A binder for this site has to accommodate greasy side chains, acidic groups and exposed backbone within one patch made mostly of loops. The site belongs to the ferredoxin subunit of a bacterial biphenyl dioxygenase system, and the binder was an antibody Fv. All structures here were modeled, and every statement about binding is a prediction from those models rather than a measurement.

Target sequence: MKFTRVCDRRDVPEGEALKVESGGTSVAIFNVDGELFATQDRCTHGDWSLSDGGYLEGDVVECSLHMGKFCVRTGKVKSPPPCEALKIFPIRIEDNDVLVDFEAGYLAP

Starting Fv: VH: QITLKESGPTLVKPTQTLTLTCTFSGFSSDTSGLFLSWIRQPPGKALEWLASIDRRNKPHYNPSLKSRLTVTKDTSKNQVVLTMTNMDPVDTATYYCAREIKGVFDYWGQGTLVTVSS VL: DIQMTQSPSSLSTSVGDRVTITCRASQDIRELAAWYQQKPGKAPKLLIYDADSLQSGVASRFSGSGSGTDFTFTISSLQPEDVATYFCQQYYSQPLTFGQGTKLEIK

Here is the predicted structure of the unmutated complex.
């Protein structure tokens, strides 16, 4: 496990998202009701940033380019056109520091 | 009936700023997956996407031109405005406003030819 | 940026002939290709989206196929009103990019 500090928890207000990067890997951090979740930043259907170009409503992010929807908790597809889930990433909060393991992206079971 | 219409100057001098307005009707700009977009076509050449603005008024720009472009939307007037700075004769083109749905352009304005010449 | 390369750049053929135009993407774009018709002095008109889906109101003689990097546009039987320039477009990612066009003429 290799956790990297990426931001302060206050950098991701509720209902918002933040892109973080390390070693060529981009991760989107979403705040849902005070809880942080981390997914791959790029939509699996088209090459589109979910943090910069998505709409978060509850725990579902919509890709604005092609209207695909994903659960940010699990990365699972909620509506077409995507057919592939997002990778999710381990995330921790230590005091106010947000840490992500960029090397441990995985597909939820 | 969906319509889009471009308006603005047809002649500008080099270094001037171009401002074009697209007035649209027949649809809501607050539709999922909808962008309003600017595309240009130099005479006899390929179409070039310039910018899009999404339903929450977030602009997206062609990276090759990003420093020169600003797009804004006034939802109350059903208008999208493109501003392009430091015009040059190579920017002579027909400028189109188009509705973009899921990345494709299903309705286009008639276009306006903008000539950049001293 | 994703480049879309069309072939041929122009072609001249007879009424009733089958017309085939190809487009190659510089990388895998899935099925995210569209085809447009543009007549002189007019805006483009969307014909095909998602590689093979016919836009509403478009004649059935127009069709498309392909996925990945190789895409084909076909007019099954050329009509006089089909004289135009035809363009492909990718929408896998921004910047959205177009092919350089194929000018179609009747002999």
């Amino acid at each position: 496990m290799k956790f990297t500090r990426v931001c302060d928890r206050r950098d991701v207000p509720e209902g918002e998202a933040l892109k973080v990067e390390s070693g060529g890997t981009s991760v989107a951090i979403f705040n849902v009701d005070g809880e942080l979740f981390a997914t791959q930043d790029r939509c699996t259907h088209g090459d589109w940033s979910l943090s910069d170009g998505g709409y978060l409503e509850g725990d579902v992010v919509e890709c604005s380019l092609h209207m695909g929807k994903f659960c940010v908790r699990t990365g699972k597809v909620k509506s077409p056109p995507p057919c592939e889930a997002l990778k999710i990433f381990p995330i921790r909060i230590e005091d106010n520091d947000v840490l992500v393991d960029f090397e441990a992206g995985y597909l939820a079971p | 009936q969906i319509t889009l219409k471009e308006s603005g100057p047809t002649l500008v001098k080099p270094t001037q700023t171009l401002t074009l307005t697209c007035t649209f009707s027949g649809f809501s700009s607050d539709t999922s997956g909808l962008f309003l977009s600017w595309i240009r076509q130099p005479p006899g050449k390929a179409l070039e996407w310039l910018a899009s603005i999404d339903r929450r008024n977030k602009p997206h720009y062609n990276p090759s031109l990003k420093s020169r472009l600003t797009v804004t939307k006034d939802t109350s007037k059903n208008q999208v405005v493109l501003t392009m700075t430091n015009m040059d004769p190579v920017d002579t083109a027909t400028y189109y406003c188009a509705r973009e749905i899921k990345g494709v352009f299903d309705y286009w304005g008639q276009g306006t030819l903008v000539t950049v010449s001293s | 940026d994703i480049q879309m390369t069309q072939s041929p750049s122009s072609l001249s053929t007879s009424v009733g002939d089958r017309v085939t135009i190809t487009c190659r993407a510089s990388q895998d774009i899935r099925e995210l290709a569209a085809w447009y018709q543009q007549k002189p002095g007019k805006a483009p008109k969307l014909l095909i989206y998602d590689a093979d889906s016919l836009q509403s109101g478009v004649a059935s003689r127009f069709s498309g196929s392909g996925s990945g990097t190789d895409f084909t546009f076909t007019i099954s039987s050329l009509q006089p009103e089909d004289v135009a320039t035809y363009f492909c477009q990718q929408y896998y990612s921004q910047p959205l990019t177009f092919g350089q066009g194929t000018k179609l003429e009747i002999k």

Numbering is sequential along each chain. Antibody residues are marked heavy or light, and the rest belong to the target. At the start, the heavy chain faced W48, D52, Y55 and the stretch from E62 to M67, while the light chain met T44 through W48, H66 and E84. Each variant was built on the parent, meaning the best design so far.

## Variant 1: CDR-H2, H3 and L3

Heavy R55→W / heavy E100→M / light L96→F was expected to enhance affinity and became the parent. Heavy R55 had touched Y55 and formed a salt bridge with E62. Tryptophan gave up the bridge and spread across Y55, S64 and M67. Light F96 reached W48 and L65, where leucine had made no steady contact, while heavy position 100 still only grazed L65.

Nearby, heavy S32 lost its hydrogen bond to E62, and heavy K102 left M67 and replaced light Y91 in making a backbone hydrogen bond to H66. Broader aromatic packing plausibly outweighed the polar losses, though no mutation was tested alone.

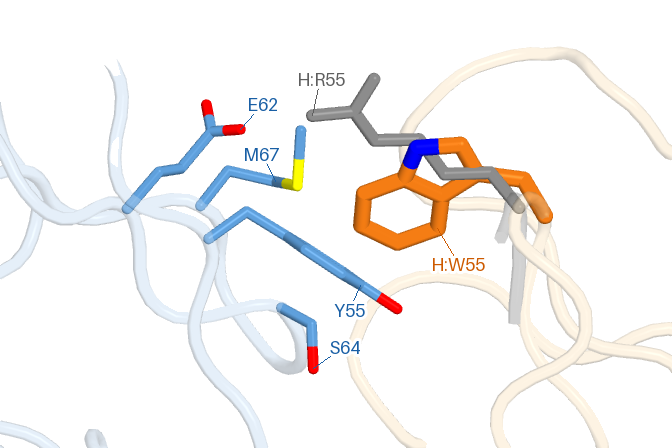
Heavy R55→W with target Y55, E62, S64 and M67, showing the old side chain in gray, the new one in orange and target residues in blue. Dashes in these pictures mark polar contacts in a single prediction; a bond that most other predictions lack is treated as absent in the text.

## Variant 2: CDR-H1 and L1

Heavy F35→P / light R30→N was predicted to be strongly deleterious, and the complex could not be modeled reliably. In the parent, heavy F35 rested against W48 and S64, and light R30 hydrogen-bonded to the backbone of T44 and H45. Proline removes an aromatic face and constrains the backbone, while asparagine lacks arginine's reach, so either could have been responsible.

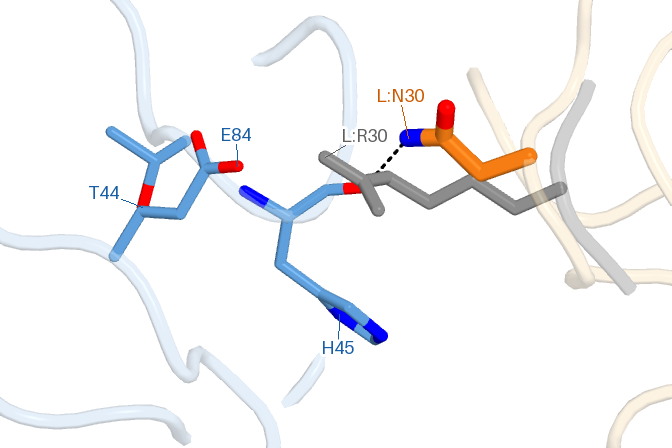
Light R30→N with target T44, H45 and E84.

## Variant 3: CDR-H2 and L1

Heavy D54→N / light R30→H underperformed the parent in silico. Heavy D54 had touched and hydrogen-bonded to Y55, but asparagine held no steady contact, perhaps because an amide accepts a tyrosine's hydrogen bond less strongly than a carboxylate does. Light H30 kept the interactions with H45 but lost the bond to T44. Heavy W55 also slipped off M67, and a new salt bridge from heavy K58 to D52 apparently did not compensate.

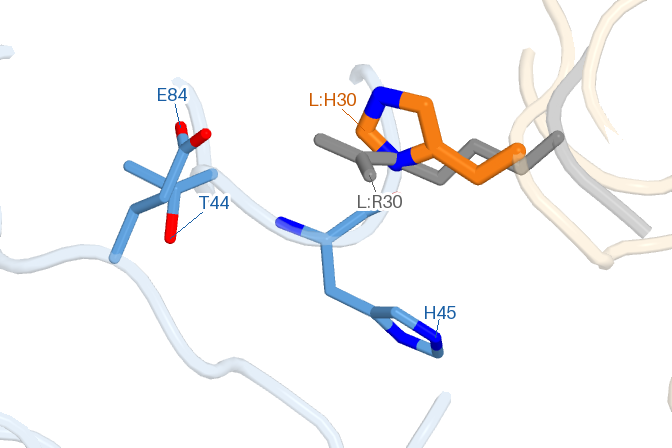
Light R30→H with target T44, H45 and E84.

## Variant 4: heavy position 56

On its own, heavy R56→I was expected to reduce affinity sharply. Isoleucine still lay against Y55, as arginine had, but heavy D54 lost its packing with Y55 and heavy F35 lost W48. The arginine may therefore help position other binder residues in a way that a short, branched side chain cannot.

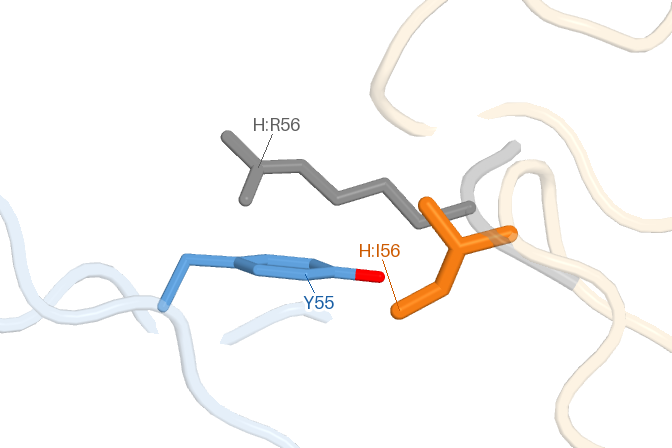
Heavy R56→I beside target Y55.

## Variant 5: a pair in CDR-H2

For heavy R56→I / heavy K58→H, the predicted effect was strongly negative, with no trustworthy binding geometry. Heavy K58 had only brushed D52 and Y55 in the parent. Replacing heavy R56 had already been costly alone, and the histidine offered no rescue.

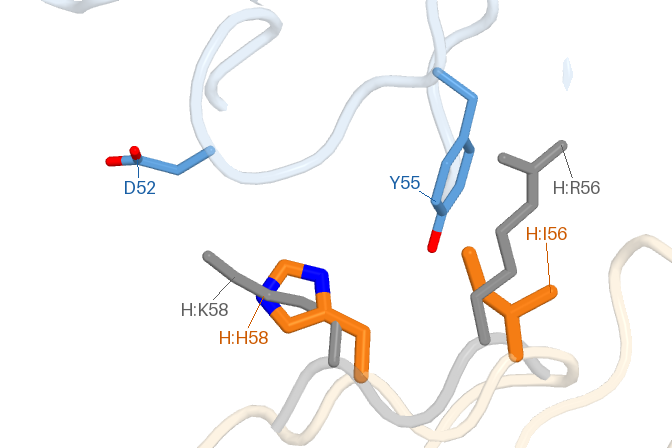
Heavy R56→I / heavy K58→H with target D52 and Y55.

## Variant 6: CDR-L1 and L3

Light L32→E / light F96→V was predicted to destabilize the complex severely, leaving no dependable structure to inspect. Light L32 had covered H45 and H66, and light F96 had covered W48 and L65. Burying a charge at the first position or shrinking the side chain at the second could each have spoiled the fit.

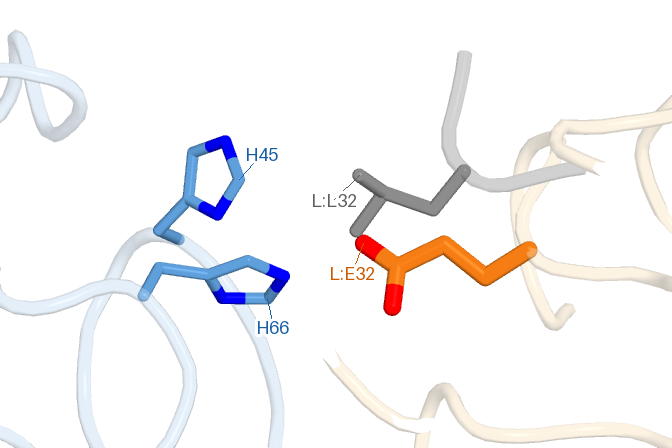
Light L32→E with target H45 and H66.

## Variant 7: CDR-H2 and L3

Heavy H60→M / light S93→H underperformed by a wide margin in silico, and its placement on the target was uncertain. The parent's heavy H60 leaned on W48, while light S93 touched and hydrogen-bonded to D47. Losing a flat ring beside tryptophan and crowding the aspartate are both possible explanations.

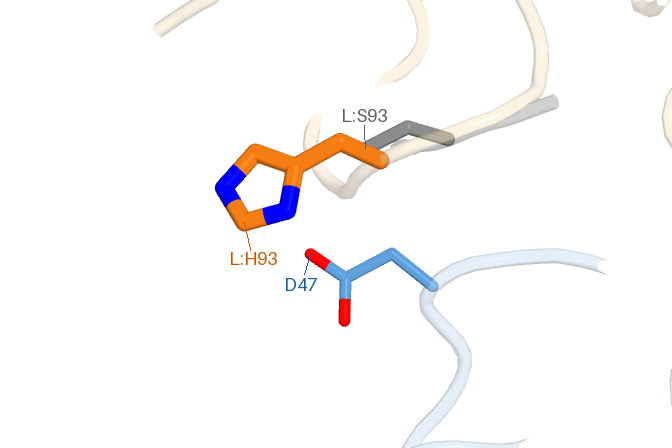
Light S93→H beside target D47.

## Variant 8: aromatics in CDR-H1 and L1

Heavy S32→F / light R30→Y was predicted to be highly deleterious and yielded no convincing model. Heavy S32 had only skimmed M67, but that need not mean there was room for a ring. Tyrosine may also have been unable to reproduce the bonds from light R30 to the T44 and H45 backbone.

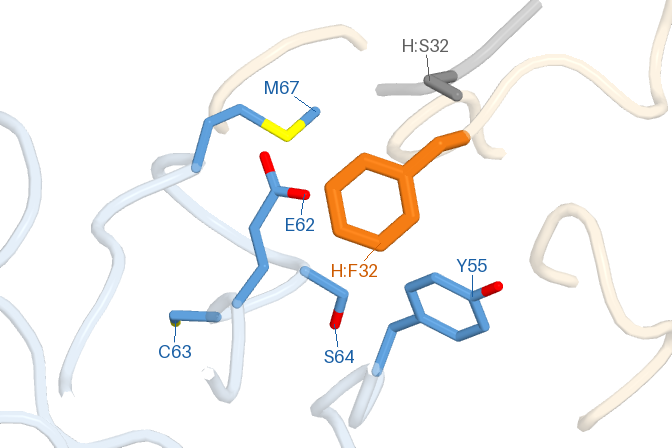
Heavy S32→F with target Y55, E62, C63, S64 and M67.

## Variant 9: smaller side chains

Heavy W55→S / heavy K102→S / light Q94→G was expected to reduce affinity. Heavy S55 scarcely reached Y55 and gave up S64 and M67, and light G94 lost most of the contact with W48. Heavy S102 kept the backbone hydrogen bond to H66 without lysine's packing. The missing tryptophan surface is a plausible cause, although it was not isolated.

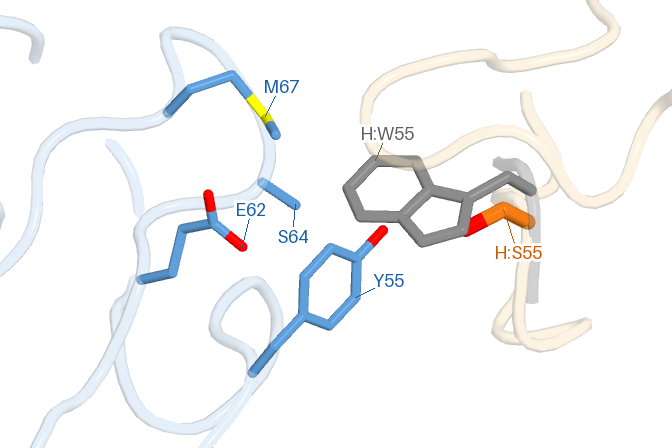
Heavy W55→S with target Y55, E62, S64 and M67.

## Variant 10: light position 94

Light Q94→A outperformed the parent in silico and was carried forward. Both glutamine and alanine sat against W48, so the contacts do not explain the gain. A methyl group may supply enough packing here without the cost of confining a flexible, polar side chain.

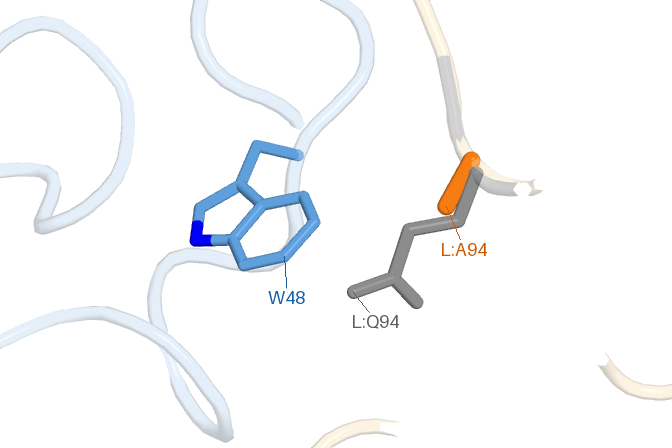
Light Q94→A beside target W48.

## Variant 11: nonpolar substitutions

The predicted effect of heavy R56→I / heavy K102→L / light Y92→F was strongly negative, and no reliable complex emerged. Heavy K102 had engaged H66, while light Y92 lay over G46 and D47 and bonded to D47 backbone to backbone. Because heavy R56→I could account for the result by itself, little can be concluded about the other mutations.

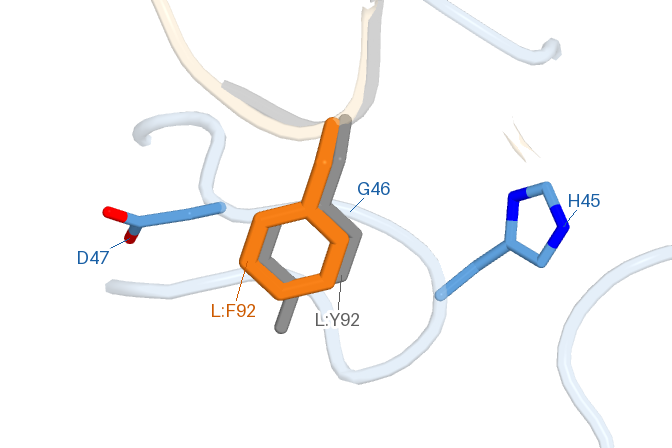
Light Y92→F with target H45, G46 and D47.

## Variant 12: around target H66

Heavy K102→G / light Y91→H was predicted to stabilize the complex and became the new parent. By this stage, both original residues were packing against H66 and making backbone hydrogen bonds to it. Their replacements kept the bonds and shed the packing. Less bulk may have let the loops settle more comfortably around H66, but the credit belongs to the pair.

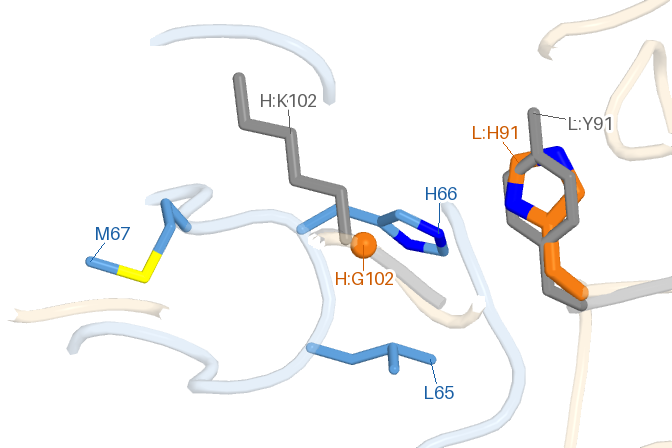
Heavy K102→G / light Y91→H with target L65, H66 and M67.

## Variant 13: across the heavy CDRs

Heavy G33→I / heavy H60→I / heavy G102→Q was expected to reduce affinity greatly. Heavy I33 gained a firmer contact with M67, heavy I60 still met W48, and heavy Q102 added packing against H66. Despite new hydrogen bonds to Y55 and the D52 backbone, heavy W55 lost S64 and M67, and heavy D54 lost its packing with Y55. The added bulk may have displaced the tryptophan from a better position.

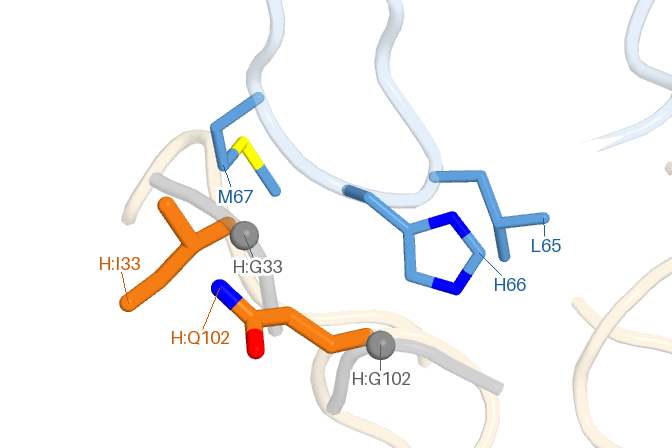
Heavy G33→I / heavy G102→Q with target L65, H66 and M67.

## Variant 14: heavy position 104

Heavy V104→Y was predicted to be roughly neutral, so the parent was kept. Neither side chain made steady contact with the target, which probably explains why this CDR-H3 position tolerated the change.

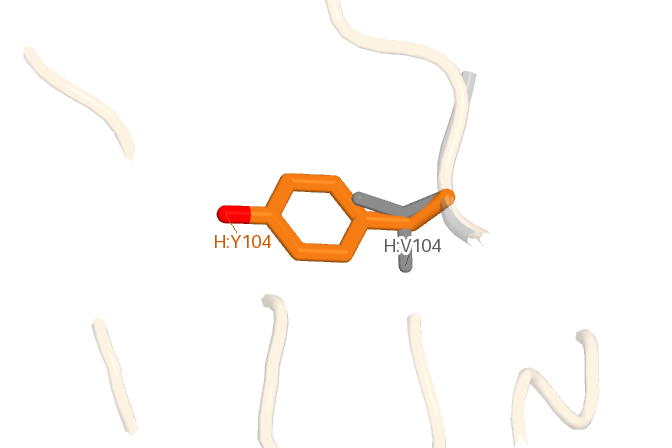
Heavy V104→Y, with no target residue close enough to be drawn.

## Variant 15: heavy positions 35, 58 and 102

Heavy F35→I / heavy K58→N / heavy G102→T underperformed markedly in silico. Heavy I35 lost W48 and only grazed S64. Meanwhile, heavy N58 gained a hydrogen bond to the D52 backbone, and heavy T102 kept its backbone bond while adding packing against H66. Losing the aromatic contact with W48 is a likely cost, though renewed bulk near H66 may also have contributed.

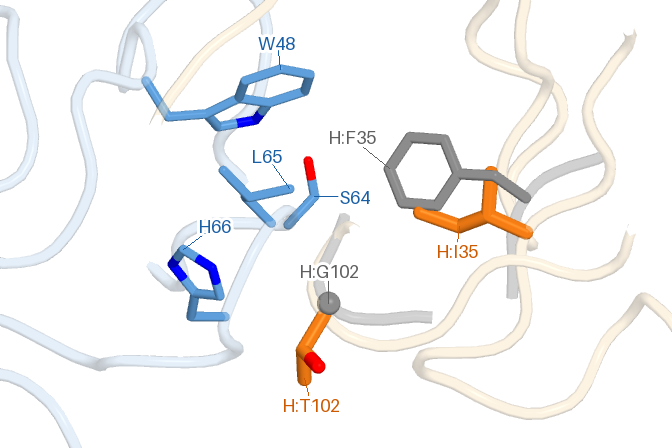
Heavy F35→I / heavy G102→T with target W48, S64, L65 and H66.

## What this target wants

The best design was variant 12, carrying heavy R55→W / E100→M / K102→G and light Y91→H / Q94→A / L96→F. It far outperformed the starting Fv in silico, with moderate confidence in its predicted interface.

Final Fv: VH: QITLKESGPTLVKPTQTLTLTCTFSGFSSDTSGLFLSWIRQPPGKALEWLASIDWRNKPHYNPSLKSRLTVTKDTSKNQVVLTMTNMDPVDTATYYCARMIGGVFDYWGQGTLVTVSS VL: DIQMTQSPSSLSTSVGDRVTITCRASQDIRELAAWYQQKPGKAPKLLIYDADSLQSGVASRFSGSGSGTDFTFTISSLQPEDVATYFCQQHYSAPFTFGQGTKLEIK

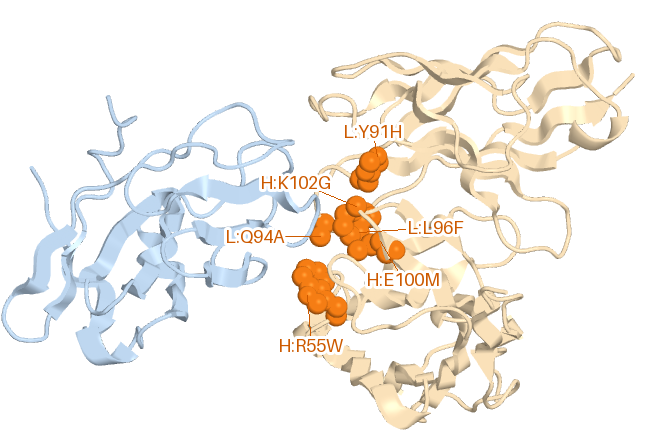
The whole final complex, with the target in pale blue, the binder in pale orange and side chains that differ from the start as orange spheres.

The predictions favor aromatic cover for the target's nonpolar surfaces: heavy W55 across Y55, S64 and M67, and heavy F35, heavy H60 and light F96 around W48. Beside Y55, they favor a carboxylate at heavy 54 and arginine at heavy 56. Only the preferences for heavy R56 over isoleucine and light A94 over glutamine were isolated, so the rest are inferences from combined mutations.

Along the loop from H45 to D47, the best model kept long, polar light R30 and nonpolar light L32 against H45, with light E31 hydrogen-bonding to it. Light Y92 paired with the D47 backbone, next to a small serine at light 93. At H66, the predictions favor backbone hydrogen bonds with reduced bulk, as supplied by heavy G102 and light H91.

They argue against stripping the rings around W48, placing isoleucine at heavy 56, or crowding heavy W55 near M67. Extra contacts with D52 or H66 did not rescue variants that disturbed this aromatic packing.